Side-chain substitutions in a minibinder against the flavin reductase RutF

The target is RutF, an NADH-FMN oxidoreductase of the flavin reductase (DIM6/NTAB) family from Actinomycetes.

Target sequence: MTTTASPRDSTTPADPTRPGGVSGPVLREFMRNWATGVAVVTSHVDGRPVGCTVNAFTSVSLRPPLLLVSLGRASRTLAAVTAEGAFAVNLLDRRQCQLADQFAAPIPNRFAGVPHRIRDGLPLLDGAMAVAVCTVTQVIGVADHALVLGAPYWCQARPGAEPAVFFGGGYRAVSPG

Starting minibinder: MSLRELFIKEARKQYKEAGGNMTFEEFKELVEKMQEEVEQDNPQGYVEFSEEELEELLEEFRQ

Backbone model:
Amino acid sequence: MTTTASPRDSTTPADPTRPGGVSGPVLREFMRNWATGVAVVTSHVDGRPVGCTVNAFTSVSLRPPLLLVSLGRASRTLAAVTAEGAFAVNLLDRRQCQLADQFAAPIPNRFAGVPHRIRDGLPLLDGAMAVAVCTVTQVIGVADHALVLGAPYWCQARPGAEPAVFFGGGYRAVSPG
Amino acid sequence: MSLRELFIKEARKQYKEAGGNMTFEEFKELVEKMQEEVEQDNPQGYVEFSEEELEELLEEFRQ
Repeated sequence: MTTTASPRDSTTPADPTRPGGVSGPVLREFMRNWATGVAVVTSHVDGRPVGCTVNAFTSVSLRPPLLLVSLGRASRTLAAVTAEGAFAVNLLDRRQCQLADQFAAPIPNRFAGVPHRIRDGLPLLDGAMAVAVCTVTQVIGVADHALVLGAPYWCQARPGAEPAVFFGGGYRAVSPG
Repeated sequence: MSLRELFIKEARKQYKEAGGNMTFEEFKELVEKMQEEVEQDNPQGYVEFSEEELEELLEEFRQ
């Protein structure tokens, strides 16, 4: 059975029966071939820390310096980031994969037992490989997500740290060279 | 705990808070709502359950 739809726009879910469009499950399987680092985006609501795991993270430009994260429209973290106008990106260390799972989980307190420090009201996760602190420059609603652009104004990296890597639906270690 | 283990633990908690007496369809709706709250936005990190697995979880939660 084939369902015909208007030319696809960014707010319309793909119709899996439409020629030339893949389904969500097909896209999910495709994306299992794409290795990523693992980040936790953090912000706050009146001093209460919030955060979520993000693999949809990239640099956008160097002039000006811009980062991008994609957050679900219903995300508590997106709401906090939008309201505060600021967020941190915590690039996780290879030993923090349990933390990545905790910040992805649908649980009320993702910060339970999580060592962190505060900079400009923003939680910075202890042990992270690298951290950037950003001002939000733009939030663009796209389908069931929002693209959040941030201008980093402070960055720090731990010498010798190695990344958490996500590939094939699981965490992988990077072999020392 | 893994993401799946954390998911199941929270699902059990919400099942009990709702009174511990859901039909399979109500439980399926709970799980679907919770799946929308999983914030690993890489499609490969999605938490999934077959219908058989959901039936087994519900039976376990009813104990």

All the structures and binding effects described here are predicted by computation, and none has been measured.

What does D41E do in the binder's second helix? Predicted affinity is about the same as for the starting design, which remains the baseline. Asp41 touches and hydrogen bonds to the target's His145. The longer Glu41 instead meets the target's Cys52 and Ser75, hydrogen bonds to the Arg76 backbone and forms a salt bridge with Arg110. The pose shifts, and binder Glu39 loses its backbone hydrogen bond to target Ala104, so gains and losses may cancel.

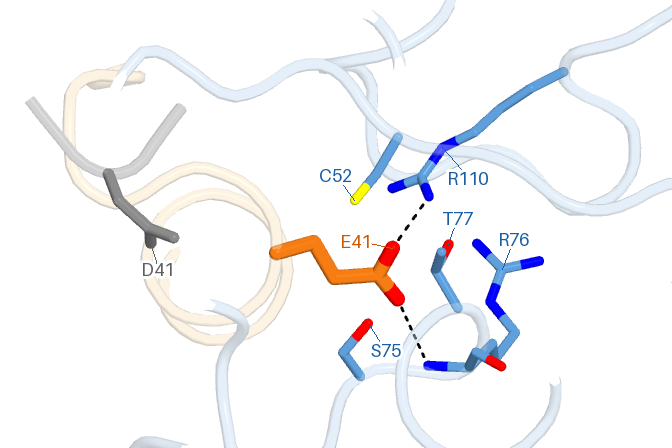
D41E near target Cys52, Ser75, Arg76 and Arg110, with the old binder overlaid on the new pose, the old side chain gray, the new one orange and target residues blue. Dashes in these pictures mark polar contacts in a single prediction; the description keeps to bonds found in a majority of the models.

How does L6Y fare in the first helix? It is predicted to weaken binding. Leu6 rests against the target's Asp101, Gln102 and Ala105. Tyrosine keeps those neighbors, reaches Ile107 and adds a hydrogen bond to Gln102. However, binder Leu3, Glu39 and Gln44 lose backbone hydrogen bonds to the target, which suggests that making room for the ring costs more than it earns.

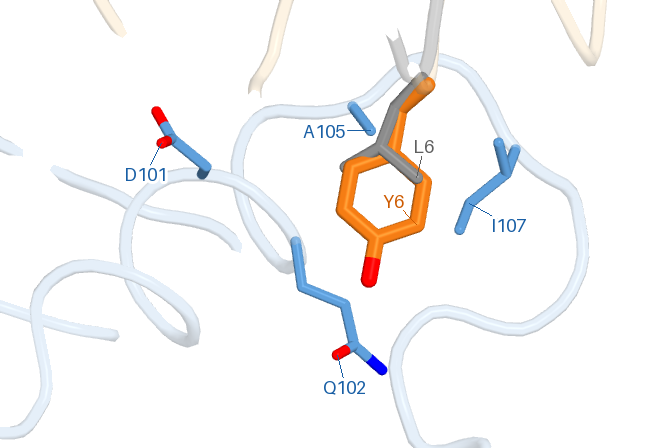
L6Y with target Asp101, Gln102, Ala105 and Ile107.

What happens when D41V removes a negative charge? Predicted affinity hardly moves. Valine trades the aspartate's hydrogen bond to target His145 for contact with Thr53, Asn55 and Phe166, while binder Gln44 loses its links to target Met31 and Trp34. The new packing seems to compensate without adding anything, and the baseline keeps Asp41.

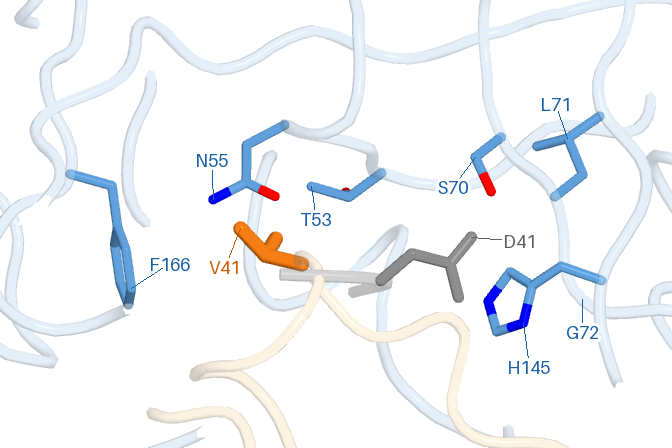
D41V with target Thr53, Asn55, His145 and Phe166.

What about E10D, which shortens an acidic side chain in the first helix? Predicted affinity is lower. Both residues touch the target's Ile107, and the only contact lost is a distant hydrogen bond from the backbone of binder Gln44 to target Arg32. The charge is unchanged, so glutamate's longer reach or greater tendency to form helices may be what matters.

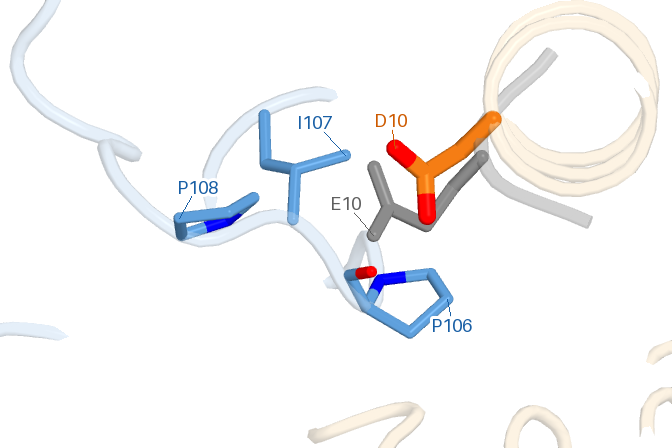
E10D beside target Pro106, Ile107 and Pro108.

Does N42E, in the loop after the second helix, make a difference? By the model, this design is about as likely to bind as the baseline, and it is not adopted. Glutamate lies against the target's Asn55 and Phe166 just as asparagine does, and its charge finds no salt bridge partner. Binder Gln44 lets go of target Met31 and Trp34 with little apparent cost.

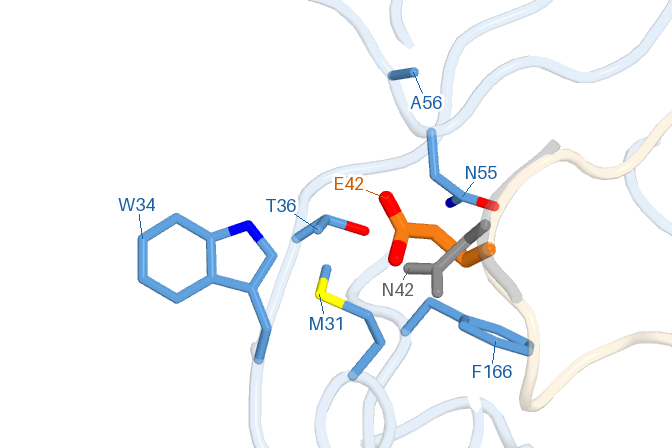
N42E with target Met31, Trp34, Asn55 and Phe166.

How does the second helix take M34R? The substitution is predicted to weaken binding. Binder Met34 sits against the target's Pro106, and arginine keeps that contact, but a proline ring offers nothing to pair with a positive charge. That mismatch may contribute, as may binder Gln44 losing its contacts with target Met31, Arg32 and Trp34.

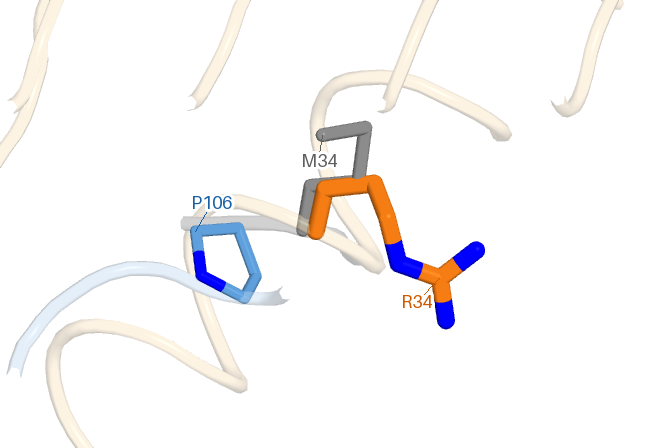
M34R next to target Pro106.

And M34F, an aromatic residue at the same position? This design is less likely to bind, by the model. Phenylalanine also touches target Pro106. Binder Glu37 gains salt bridges, while Glu39 leaves the target's Cys52, Ala104 and Arg110 for Arg28. Since a charged chain and a nonpolar ring both fall short, the site may prefer methionine's combination of flexibility and hydrophobicity.

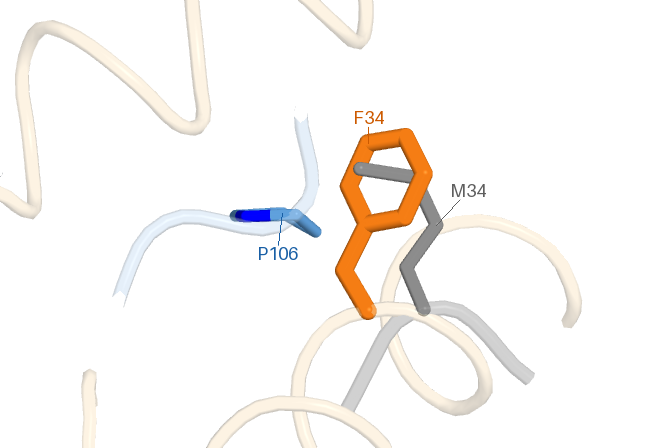
M34F next to target Pro106.

What comes of P43F in the binder's loop? Predicted affinity is higher, and this design becomes the baseline. Pro43 touches only the target's Met31, whereas phenylalanine extends along that helix to Leu27 and Arg28 as well. A broad ring suits the nonpolar surface of leucine, methionine and the carbon stem of arginine, which plausibly explains the gain. Removing proline may also let the loop settle differently.

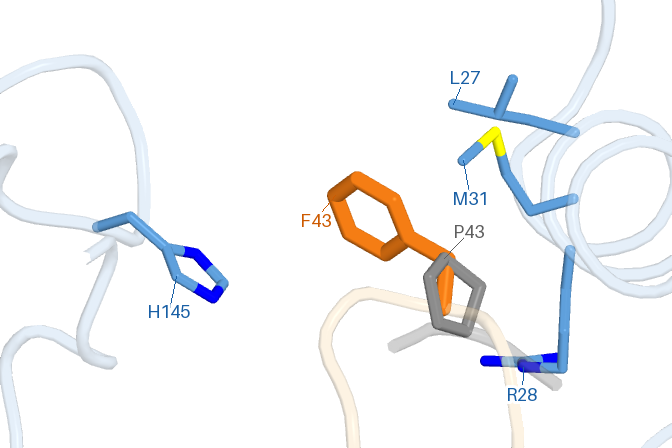
P43F with target Leu27, Arg28, Met31 and His145.

With Phe43 in place, what does Q40Y do in the second helix? Predicted binding is essentially unchanged, and the baseline stands. Gln40 now touches the target's Ala104 and Phe166 and hydrogen bonds to Tyr171. Tyrosine preserves all of this and also reaches the target's Val38, Thr53 and Asn55, while binder Leu6 loses contact with target Asp101. The contacts do not explain why the wider footprint brings no benefit.

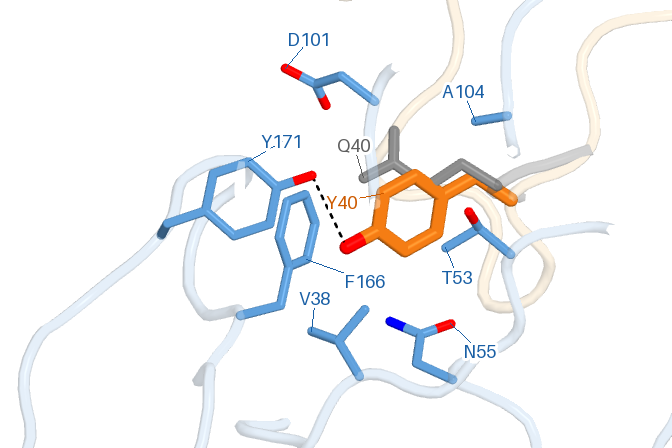
Q40Y among target Val38, Thr53, Asn55, Ala104, Phe166 and Tyr171.

How does E10D behave on the Phe43 baseline? Once again, predicted affinity is lower. Aspartate retains the contact with target Ile107, and this time nothing is lost elsewhere. The repeat suggests that the cause lies in the shorter side chain itself, and that the distant hydrogen bond lost earlier is not the main reason.

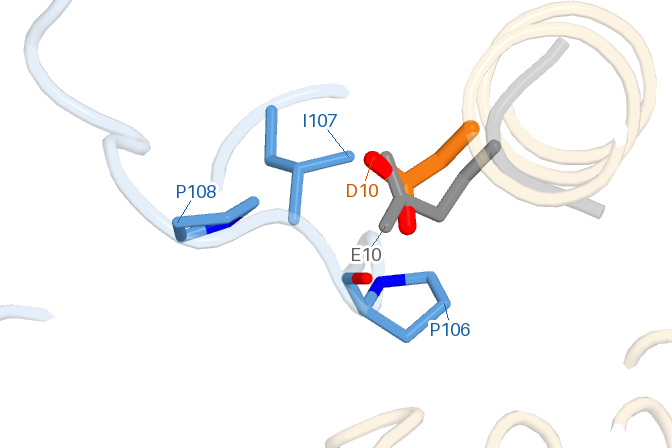
E10D in the Phe43 design, beside target Pro106, Ile107 and Pro108.

What is the effect of V38F in the second helix? It is predicted to weaken binding greatly. The binder's compact Val38 nestles against target Pro106, along with binder Phe7 and Met34. Phenylalanine loses that contact and meets target Ala104 instead. The ring is probably too large for valine's place, leaving the nonpolar cluster around the proline incomplete.

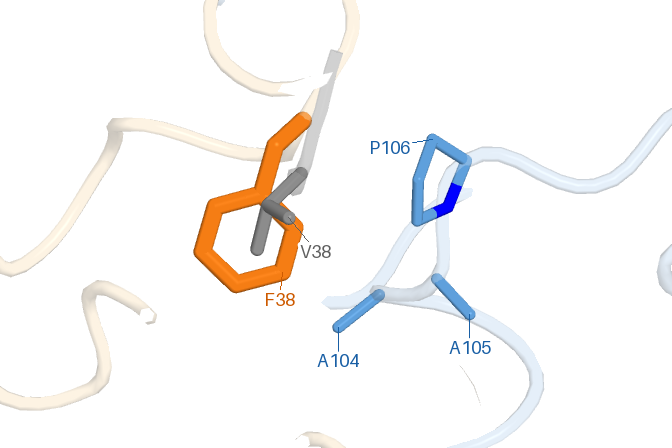
V38F with target Ala104, Ala105 and Pro106.

Where does Q40R leave the design? Predicted affinity stays level, so Gln40 is retained. Arginine keeps glutamine's contacts with target Ala104, Phe166 and Tyr171, and adds contact with Thr53, a hydrogen bond to Asn55 and a salt bridge with Asp101. Binder Leu6 meanwhile parts from that aspartate. The cost of stripping water from charged groups may offset the new interactions.

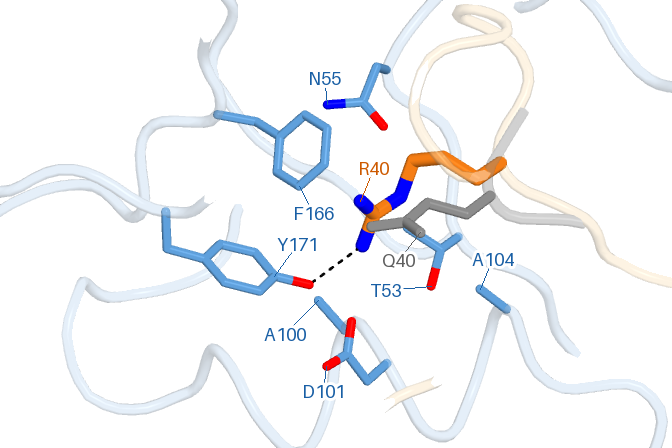
Q40R among target Thr53, Asn55, Asp101, Ala104, Phe166 and Tyr171.

What if G45M adds a side chain to the loop? The design is more likely to bind, by the model, and the baseline becomes P43F/G45M. Gly45 only grazes the target's Phe166, while methionine lies against both Phe166 and Ala104, nonpolar partners that suit its flexible, greasy chain.

The pose also shifts. Binder Glu37 forms salt bridges with target Arg76 and Arg110, giving up its backbone hydrogen bond to the latter, and binder Glu39 leaves target Cys52 and pairs with Arg28. Binder Gln40 moves to the target's Gly72, Ala74 and Ser75. The gain may reflect this rearrangement as well as the methionine's own packing.

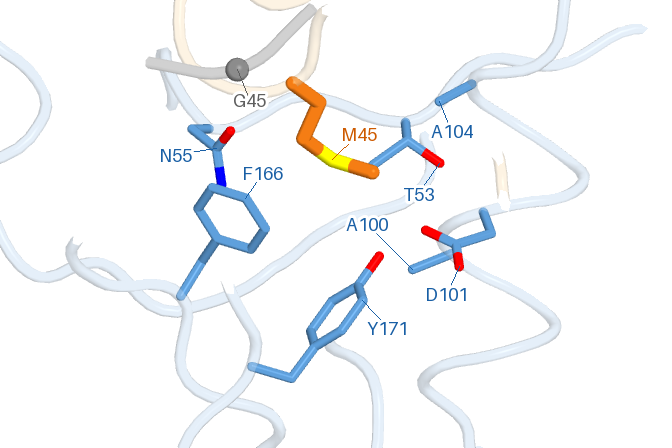
G45M with target Thr53, Asn55, Ala104, Phe166 and Tyr171.

How does F7L play out in the first helix? Predicted affinity is lower than for the new baseline. Leucine still touches target Pro106, but it lacks the aromatic face that often stacks well on a proline ring, a possible reason for the drop. Other contacts reshuffle too: the binder's loop gains some, while Glu10 loses target Pro108 and Asp41 loses its hydrogen bond to target Ser75.

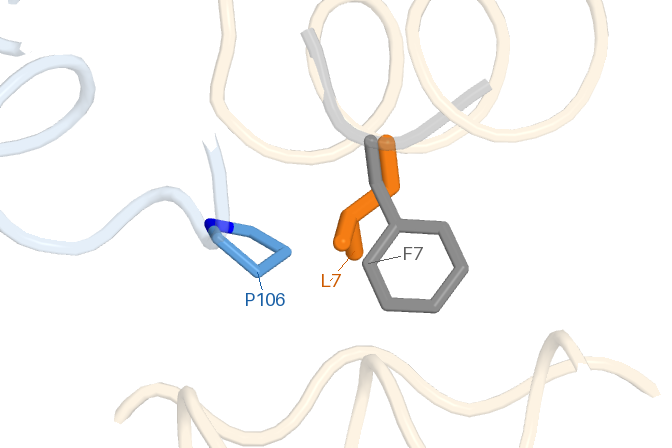
F7L next to target Pro106.

What does E10V do one turn along that helix? By the model, the design is far less likely to bind. In this baseline Glu10 spans the target's Ile107 and Pro108, and valine reaches only Ile107. Valine and aspartate are both shorter than glutamate and less comfortable in a helix, which could explain why both fare worse. Losing the charge may add to the penalty here.

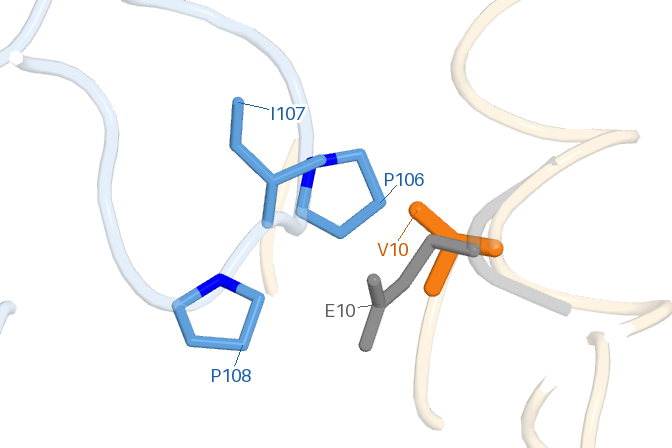
E10V beside target Pro106, Ile107 and Pro108.

What follows from D41N, which swaps an acid for an amide? Predicted affinity is much the same, and the baseline is kept. In the current pose, Asp41 touches the target's Cys52 and Leu71 and hydrogen bonds to Ser75 and the Gly72 backbone. The similarly shaped asparagine reproduces all of these, so the charge appears dispensable.

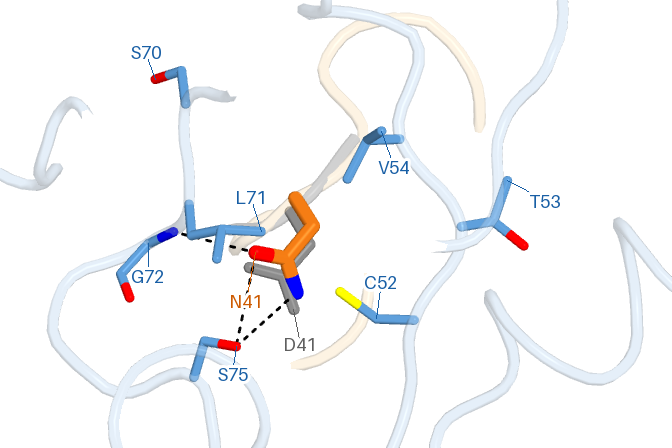
D41N with target Cys52, Leu71, Gly72 and Ser75.

How about E39L in the second helix? It is predicted to leave binding about where it is, and is not carried forward. Glu39 forms a salt bridge with the target's Arg28, and leucine leans against the same residue instead. Packing against the arginine may be worth roughly as much as pairing with its charge.

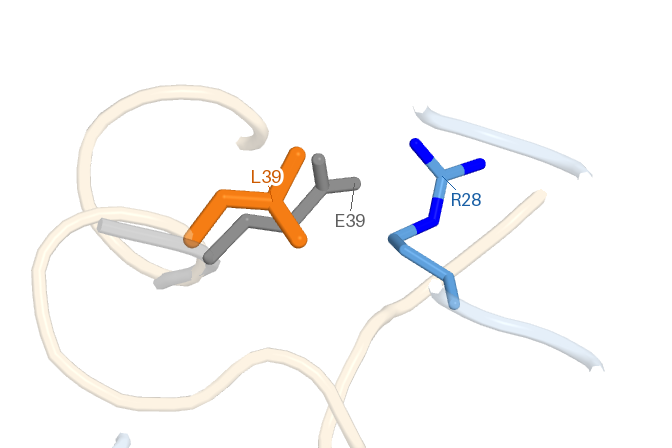
E39L next to target Arg28.

The best design overall is P43F/G45M. Its predicted affinity is far higher than that of the starting design, and its interface is modelled with confidence.

Final sequence: MSLRELFIKEARKQYKEAGGNMTFEEFKELVEKMQEEVEQDNFQMYVEFSEEELEELLEEFRQ

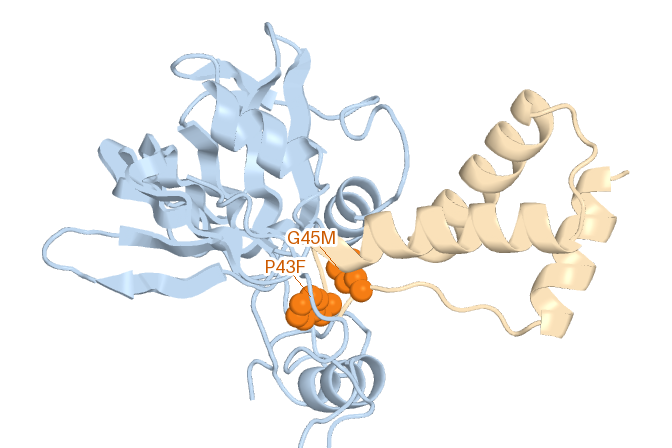
The final complex, with the target pale blue, the binder pale orange and the side chains changed by P43F/G45M as orange spheres.

So what does this target want from a binder? The predictions favor a well-fitted nonpolar cluster around the target's Pro106, with the binder supplying an aromatic ring at position 7, a flexible methionine at 34 and a compact valine at 38. Nearby, they prefer leucine to tyrosine at binder position 6, and a glutamate at 10 that can reach target Ile107 and Pro108. The substitutions most worth avoiding are V38F and E10V, though even the conservative E10D lowers predicted affinity.

In the binder's loop, the predictions favor large hydrophobic side chains at 43 and 45. Met45 covers the target's Ala104 and Phe166. Phe43 meets target Leu27, Arg28 and Met31 when introduced, but is not among the contacts in the final pose, so its role there is uncertain.

The polar positions tested at the end of the second helix are more forgiving. Binder residues 39 to 41, and Asn42 just beyond, accept every replacement tried with little change in predicted binding, even when new hydrogen bonds or salt bridges appear. The predictions favor preserving the fit around target Pro106 and adding nonpolar contact from the loop.